The binder covers a patch of the XVIPCD domain of a Xanthomonas X-Tfes protein, where strands bearing largely nonpolar side chains are bordered by more polar loops. All structures and binding effects described here come from computation, and none is an experimental measurement.

Target sequence: MPPRQGAVSPLQDPLHRQAEDAVRRLEQGLGRDYDANSARLAASSAHLAKEHGLSRIDHVVLSEKTKSVQQGENVFVIEGALSDPAHKMAHMKTNDAIAQPVEQSLAQLQALGETQRQQQSQQQEQQEQQREQSITPQHRMV

Starting binder, a 68-residue minibinder: MTRDERRILRAFMRAGRRYRRKYPGLPTRIILITLVLGLAREFAANGISPERSAELVRFFYRALKAEQ

Predicted starting complex, target first:
Amino acid sequence: MPPRQGAVSPLQDPLHRQAEDAVRRLEQGLGRDYDANSARLAASSAHLAKEHGLSRIDHVVLSEKTKSVQQGENVFVIEGALSDPAHKMAHMKTNDAIAQPVEQSLAQLQALGETQRQQQSQQQEQQEQQREQSITPQHRMV
Amino acid sequence: MTRDERRILRAFMRAGRRYRRKYPGLPTRIILITLVLGLAREFAANGISPERSAELVRFFYRALKAEQ
Repeated sequence: MPPRQGAVSPLQDPLHRQAEDAVRRLEQGLGRDYDANSARLAASSAHLAKEHGLSRIDHVVLSEKTKSVQQGENVFVIEGALSDPAHKMAHMKTNDAIAQPVEQSLAQLQALGETQRQQQSQQQEQQEQQREQSITPQHRMV
Repeated sequence: MTRDERRILRAFMRAGRRYRRKYPGLPTRIILITLVLGLAREFAANGISPERSAELVRFFYRALKAEQ
């Protein structure tokens, strides 16, 4: 058992690990095994969460049947306690979540994370430059 | 019921309808627990005692049973 595989685990996006844990609990509650569709759902849920500005995934639940919605038609990705009025949620069609291969969802998740870090770095550089520009050039020449 | 109590309860019902529209098919238990806790926060914020809050819930429970 090489230690390097454990080292690759720290590179996993926390949202993906949290989504895997939440989907495993969902499947256990439904009496179902964690399978390929479960893995696709977890990866899609992590991307959806980051896309909608969630900072963590605490629960993944499926829709209940209504007049306009079928049982399990929608999946909800939830940050916060189920009972917390301040919880944040995003949702998508379950069929869309399981239609996309895990690798594609993880690539989208990674790309979105890199874009967000690049935007944060550019904002910090602009704020730093603005502070430096408030100092007159004559003061700096000496 | 006071005017503040009636206002709070009406807002609670409206919030429930909005929540169902925004999250199609979200399990009813999640909706109800979330809204009830939010209702309790509004009661507390408006100085409505826990005892009065329980009385209001009991009143509506009885009214709903009478409609069945």

The binder meets this surface with its first helix, its second helix and the loop joining them. Each round makes replacements in the running best, initially the starting binder, and is compared with it. Residues belong to the binder unless identified as the target's.

## Round 1

Problem: What is the effect of L32->V and I33->M in helix 2, with F60->M in helix 3?

Solution: The variant is predicted to bind better and becomes the running best. Positions 32 and 60 have no lasting hold on the target before or after. M33 only grazes target S83, which I33 rested against, while T34 gains contact with that serine. These small shifts do not explain the gain or single out one replacement.

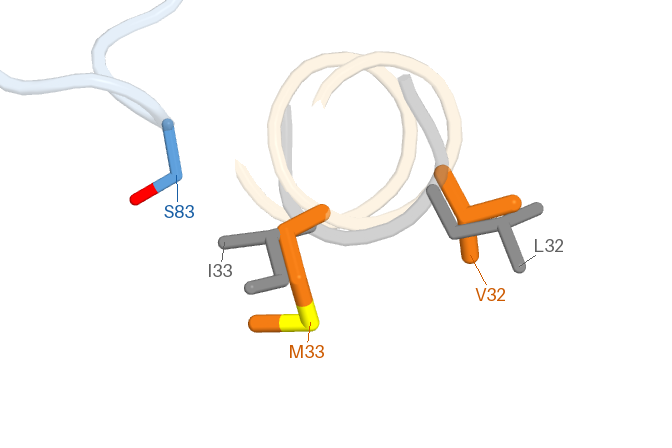
I33->M and L32->V near target S83, with old side chains gray, new ones orange and target residues blue. Dashes in these pictures mark polar contacts in a single prediction; the text counts only contacts that most of the models share.

## Round 2

Problem: How does the design fare with Y19->W in helix 1 and L26->F in the loop?

Solution: It scores far below the running best. W19 still lies against target H87 and M89 but loses the tyrosine's hydrogen bond to H87. F26 keeps the leucine's contacts with target F76 and M89 and also reaches V61 and I78. The lost bond is a plausible cause, though this round cannot separate the replacements.

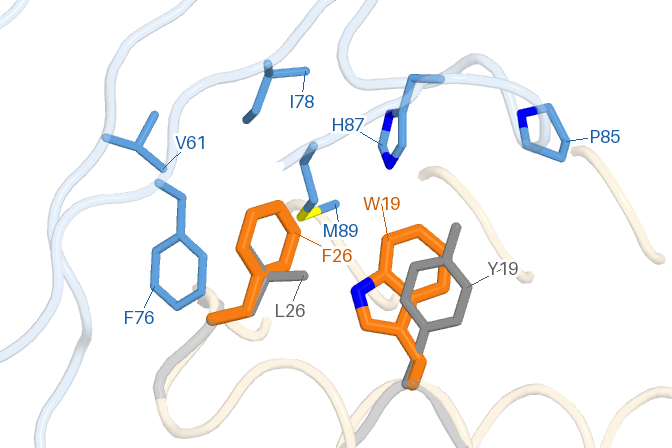
L26->F and Y19->W with target V61, F76, I78, H87 and M89.

## Round 3

Problem: What does K22->R in helix 1 do?

Solution: Predicted binding is about the same, so K22 stays. The lysine just brushes target H91, whereas the longer arginine forms a hydrogen bond to it. A bond at the edge of an interface competes with water, which may be why it adds so little.

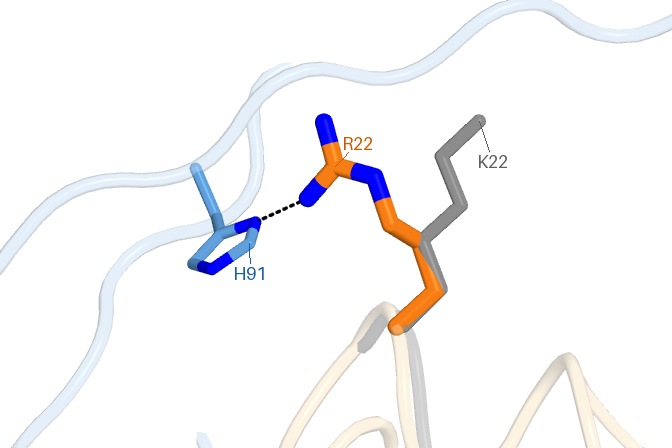
K22->R beside target H91.

## Round 4

Problem: What follows from Y19->L in helix 1, P27->S in the loop and I30->V in helix 2?

Solution: The calculation strongly disfavors the set and cannot place the binder reliably. In the running best, Y19 bonds to target H87, P27 leans on target E64 and I30 touches target L82. Removing a hydroxyl, a rigid ring and some nonpolar bulk together may weaken several supports at once.

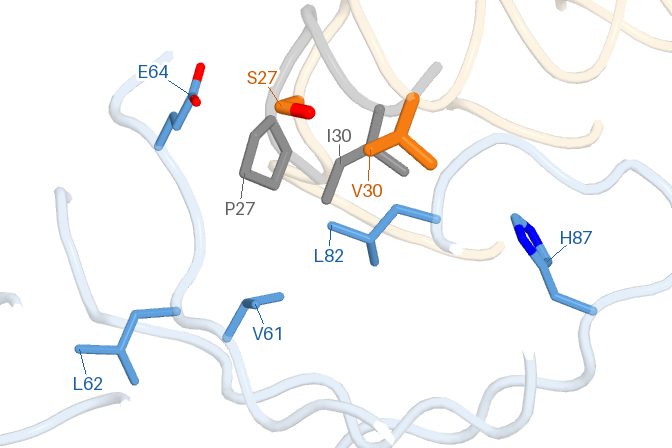
I30->V and P27->S with target V61, E64 and L82.

## Round 5

Problem: What happens with the loop replacement L26->F alone?

Solution: It scores level with the running best and is not kept. The ring again adds target V61 and I78 to F76 and M89, but Y19 lies less closely against target H87 and P27 leaves target E64. Since F26 is tolerated alone, Y19->W is the likely source of the loss in round 2.

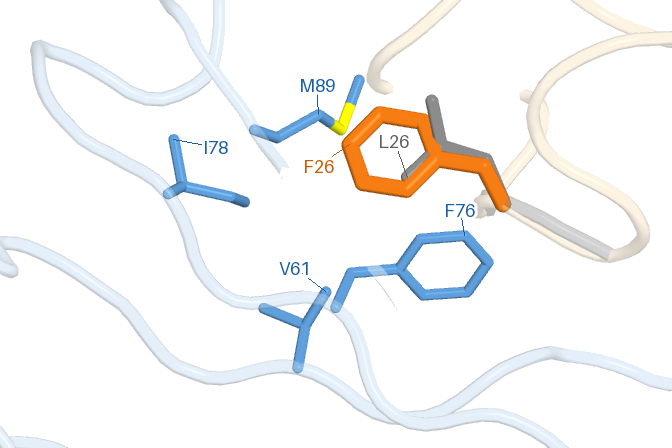
L26->F among target V61, F76, I78 and M89.

## Round 6

Problem: How do P24->V and L26->N, both in the loop, affect the design?

Solution: It is predicted to bind far worse, with no trustworthy placement on the target. P24 normally touches target H91 and bonds through its backbone to target N74, while L26 covers target F76 and M89. Valine probably loosens the loop, and polar asparagine is a poor match for that oily patch, but their shares are unknown.

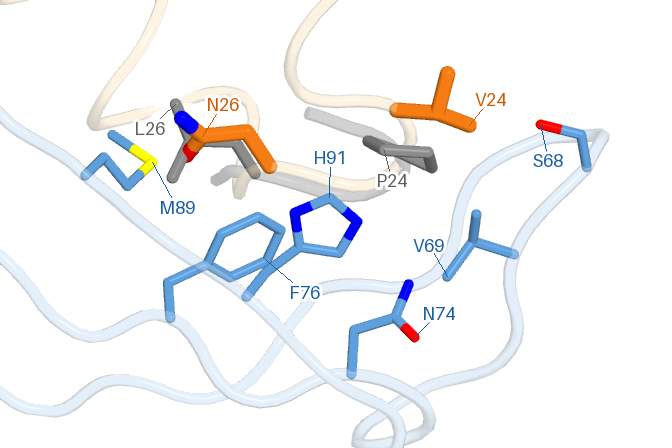
P24->V and L26->N with target N74, F76, M89 and H91.

## Round 7

Problem: What is the result of P24->S by itself?

Solution: The variant scores below the running best. The backbone hydrogen bond to target N74 and the contact with target H91 give way to glancing contacts with target T66, S68, V69, N74 and F76. Proline restricts the backbone, so it may hold the loop in a shape that suits this surface.

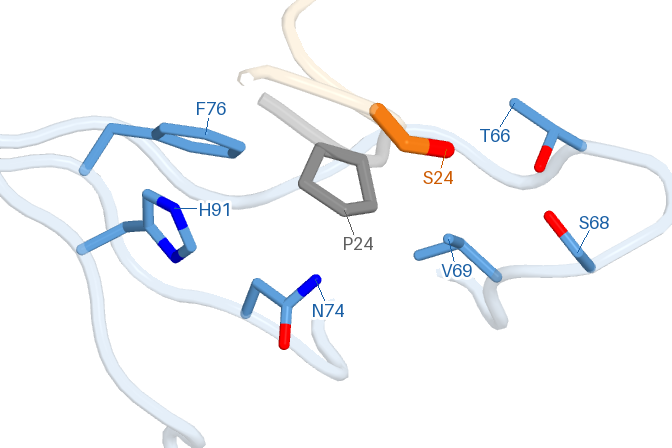
P24->S with target T66, V69, N74, F76 and H91.

## Round 8

Problem: What comes of the neighboring loop replacements G25->R and L26->Y?

Solution: The pair is heavily disfavored by the calculation, which leaves the binding position uncertain. G25 in the running best makes a backbone-to-backbone hydrogen bond with target E64, and a side chain here may crowd that close approach. Y26 also brings a hydroxyl to the nonpolar patch at target F76 and M89. Either could be responsible.

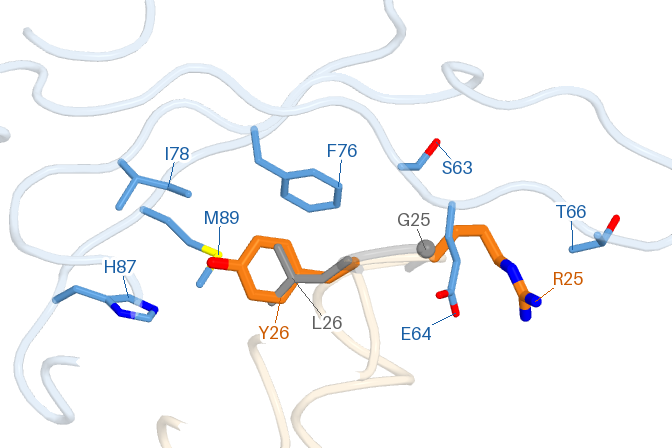
G25->R and L26->Y with target E64, F76 and M89.

## Round 9

Problem: How does the same loop respond to G25->L and L26->K?

Solution: Predicted binding is much worse, and no dependable complex emerges. Leucine may obstruct the backbone approach to target E64 that glycine allows. Lysine puts a charge where L26 meets target F76 and M89, and burying an unpaired charge is generally costly.

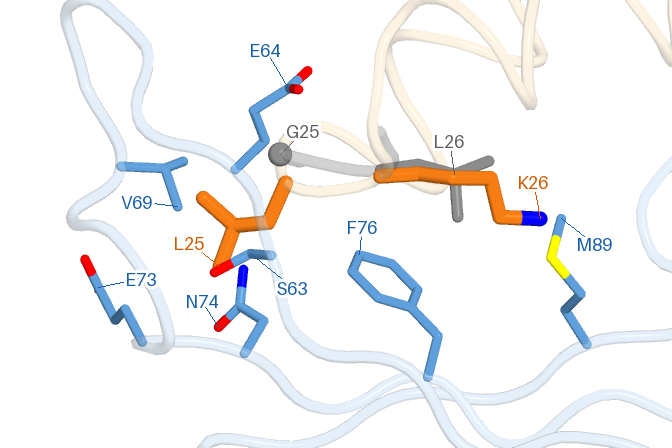
G25->L and L26->K, laid onto the earlier design's pose, with target E64, F76 and M89.

## Round 10

Problem: What do Y19->F in helix 1 and L37->E and R41->Y in helix 2 do together?

Solution: They are predicted to bind worse than the running best. F19 keeps target M89 but, lacking a hydroxyl, loses its bond to target H87, which now bonds to T34. E37 retains target P85 and leaves S83. Y41 gives up the arginine's salt bridge with target D84 and its contact with P85. Any of these losses may contribute.

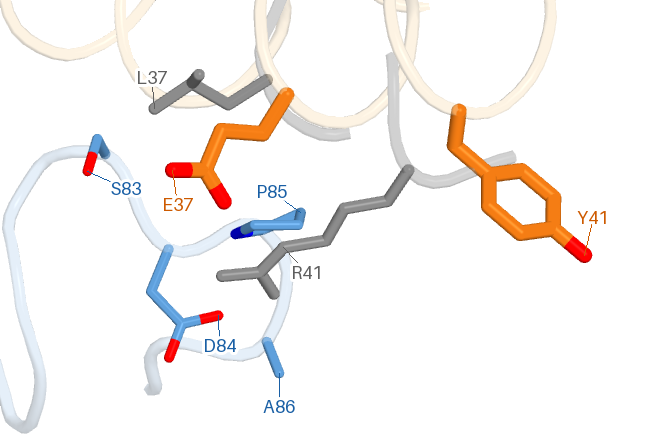
L37->E and R41->Y with target S83, D84 and P85.

## Round 11

Problem: What is the effect of L37->N in helix 2?

Solution: The calculation favors it, and it becomes the running best. Leucine simply rested against target S83 and P85. Asparagine keeps the P85 contact and forms hydrogen bonds to both the side chain and the backbone of S83. A short, neutral amide appears to suit the exposed polar groups of this target loop.

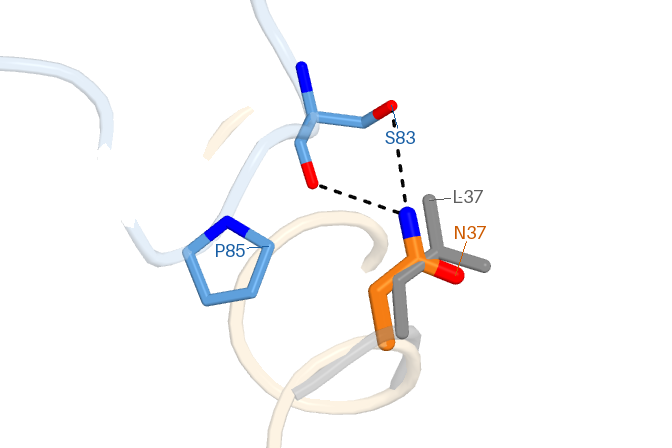
L37->N beside target S83 and P85.

## Round 12

Problem: What does Q68->N at the binder's C-terminus do?

Solution: The calculation barely distinguishes it from the running best, so Q68 remains. Neither amide engages the target consistently in this design, which fits the lack of effect.

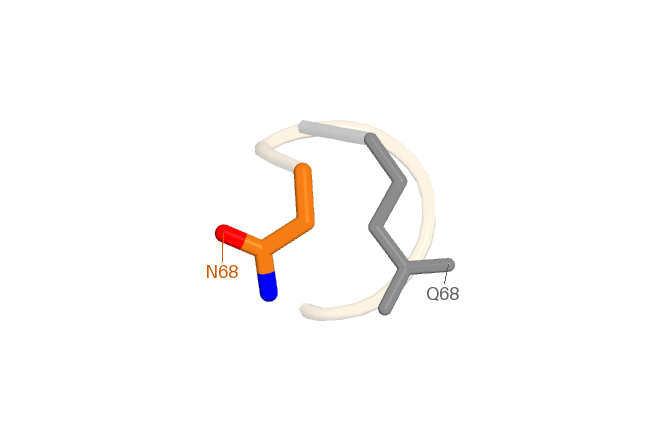
Q68->N, with no target residue close enough to be drawn.

## Round 13

Problem: How does the binder fare with L26->D in the loop and T28->I and N37->I in helix 2?

Solution: It scores far below the running best and has no reliable docked position. Aspartate brings a charge to target F76 and M89, and I37 cannot make the asparagine's side-chain bonds to target S83. T28 bonds to target E64 through its backbone, so the effect of isoleucine there is harder to infer.

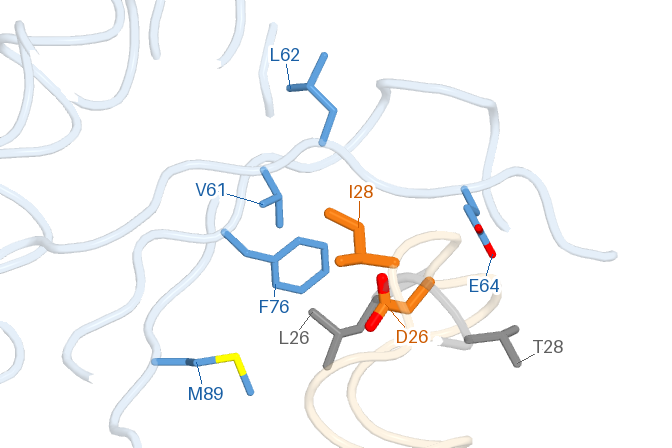
T28->I and L26->D, laid onto the earlier design's pose, with target V61, E64, F76 and M89.

## Round 14

Problem: What follows from G25->I and L26->V in the loop, with R41->W in helix 2?

Solution: The variant is predicted to bind much worse, and its placement is again unresolved. Branched isoleucine may disturb the backbone bond to target E64. Valine is nonpolar but may be too short to cover target F76 and M89, and tryptophan cannot form the salt bridge with target D84. The causes remain entangled.

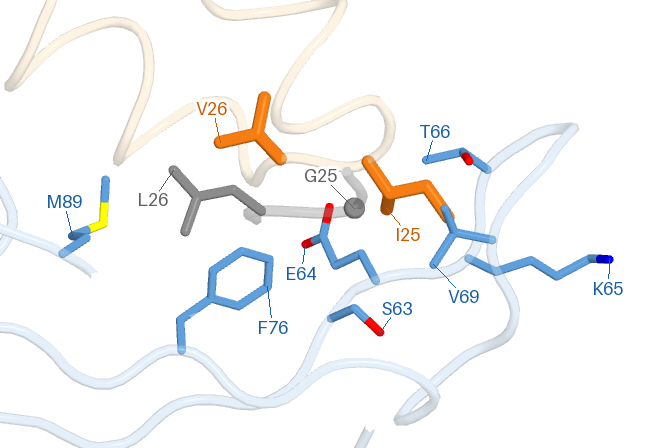
G25->I and L26->V, laid onto the earlier design's pose, with target E64, F76 and M89.

## Round 15

Problem: What is the result of Y23->H in the loop, with R29->N and R41->K in helix 2?

Solution: Predicted binding is essentially unchanged, and the set is not kept. H23 sits against target F76 and M89 as the tyrosine does, and position 29 stays clear of the target. K41 loses the salt bridge with target D84 and only skims P85. T28 gains a bond to target E64, while Y19 lies less snugly on target H87 and M89. The salt bridge seems dispensable, at least in this combination.

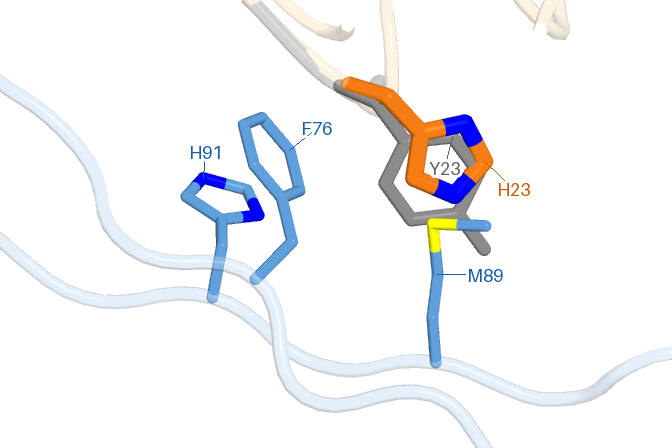
Y23->H with target F76, M89 and H91.

## Round 16

Problem: What happens with Y19->N in helix 1 and Y23->V in the loop?

Solution: The pair is disfavored by the calculation. N19 no longer holds target H87 or M89, and V23 keeps target F76 but loses M89. T34 also loses its bond to the backbone of target L82. The smaller side chains probably lack the reach of the rings they replace.

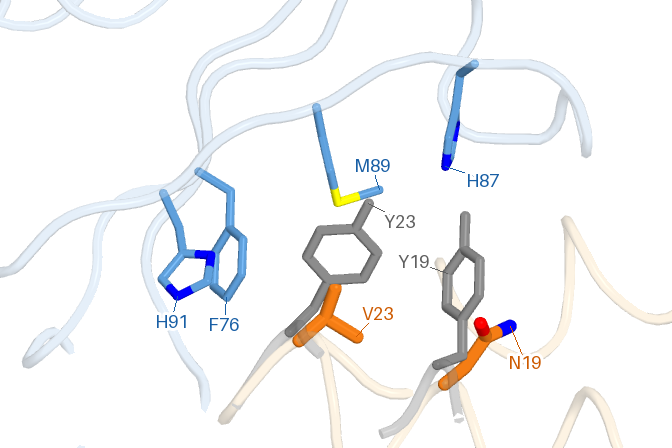
Y23->V and Y19->N with target F76, H87 and M89.

## Round 17

Problem: How do Y19->W in helix 1 and Y23->F and P24->G in the loop perform?

Solution: Together they score far below the running best. W19 again touches target H87 and M89 without the hydrogen bond. F23 keeps target F76 and M89 and adds H91. G24 retains the backbone bond to target N74 but leaves H91, and T28 loses its backbone bond to target E64. Rounds 2 and 7 make positions 19 and 24 the likelier causes.

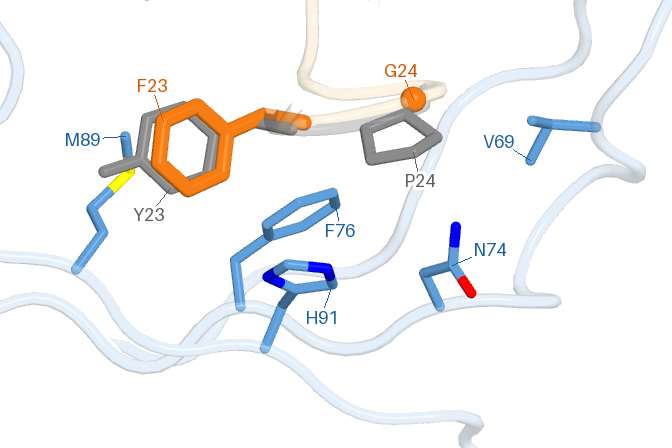
P24->G and Y23->F with target N74, F76, M89 and H91.

## Round 18

Problem: What do M33->I and A40->K, both in helix 2, do?

Solution: The variant is predicted to bind better and becomes the running best. I33, the starting residue restored, touches target L82 as well as S83, while position 40 stays off the target. The binder's far end now joins in: its K65 forms a salt bridge with target E64, and its Q68 bonds to the backbone of target K65 and rests on target T66. These gains may outweigh N37 losing its bonds to target S83, but neither replacement can be credited alone.

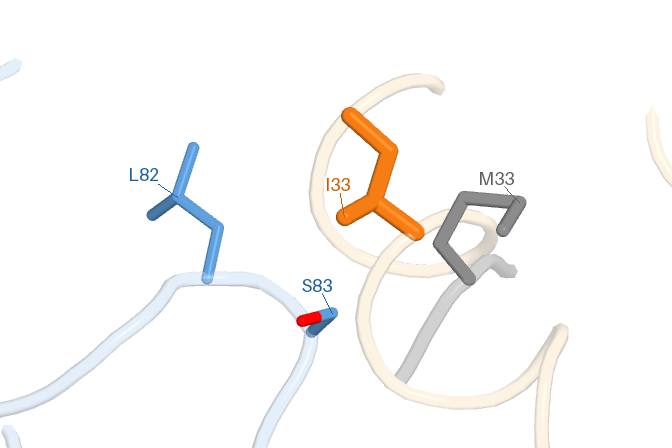
M33->I beside target L82 and S83.

## Round 19

Problem: What is the effect of Y19->F in helix 1 with Q68->Y at the C-terminus?

Solution: The calculation disfavors the pair by a wide margin. F19 keeps target M89 but loses H87, and Y68 gives up the glutamine's contacts with target K65, T66 and K67. The salt bridge from binder K65 to target E64 and the bond from T34 to target L82 also disappear. New bonds from K22, T34 and N37 to target H91, H87 and S83, respectively, apparently do not compensate.

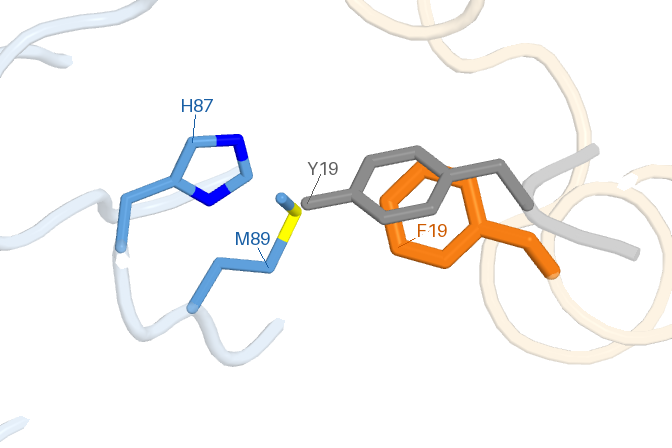
Y19->F with target H87 and M89.

## What the target wants

The overall best comes from round 18 and is predicted to bind far better than the start. It carries L32->V, L37->N, A40->K and F60->M, with position 33 back at isoleucine.

Final binder: MTRDERRILRAFMRAGRRYRRKYPGLPTRIIVITLVNGLKREFAANGISPERSAELVRFMYRALKAEQ

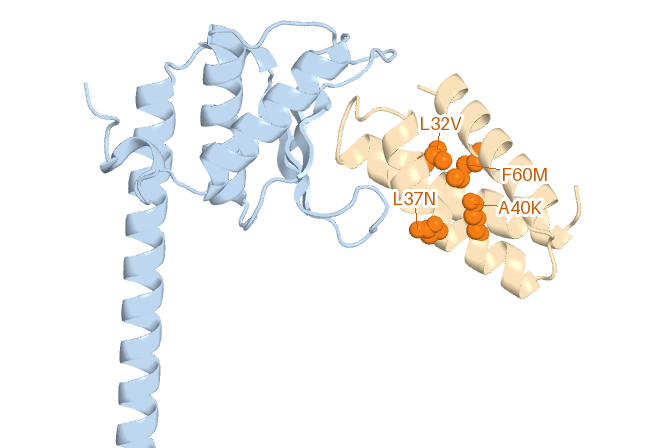
The whole final complex, with the target pale blue, the binder pale orange and side chains that differ from the start as orange spheres.

The predictions favor tyrosine at binder position 19, where it lies on target M89 and bonds to target H87. Every variant without it scores lower, though all carry other replacements too. Target F76 and M89 appear to want a ring at position 23 and leucine or phenylalanine at 26. Proline at 24 and glycine at 25 accompany backbone bonds to target N74 and E64, with P27 and T28 also meeting E64.

Along helix 2, the favored design sets nonpolar I30 against target V61 and L82, I33 against target L82 and S83, and the small, polar T34 where it bonds to the L82 backbone. Asparagine is favored over leucine at 37, although its bonds to target S83 do not persist in the final model. Binder K65 and Q68 add polar contacts with the target loop from E64 to K67.

The calculations argue against replacing Y19 or P24. They also suggest avoiding bulk at 25 and polar, charged or shorter side chains at 26, though these are tested only in combination. Extra contacts alone, as with R22 or F26, are not enough to improve predicted binding.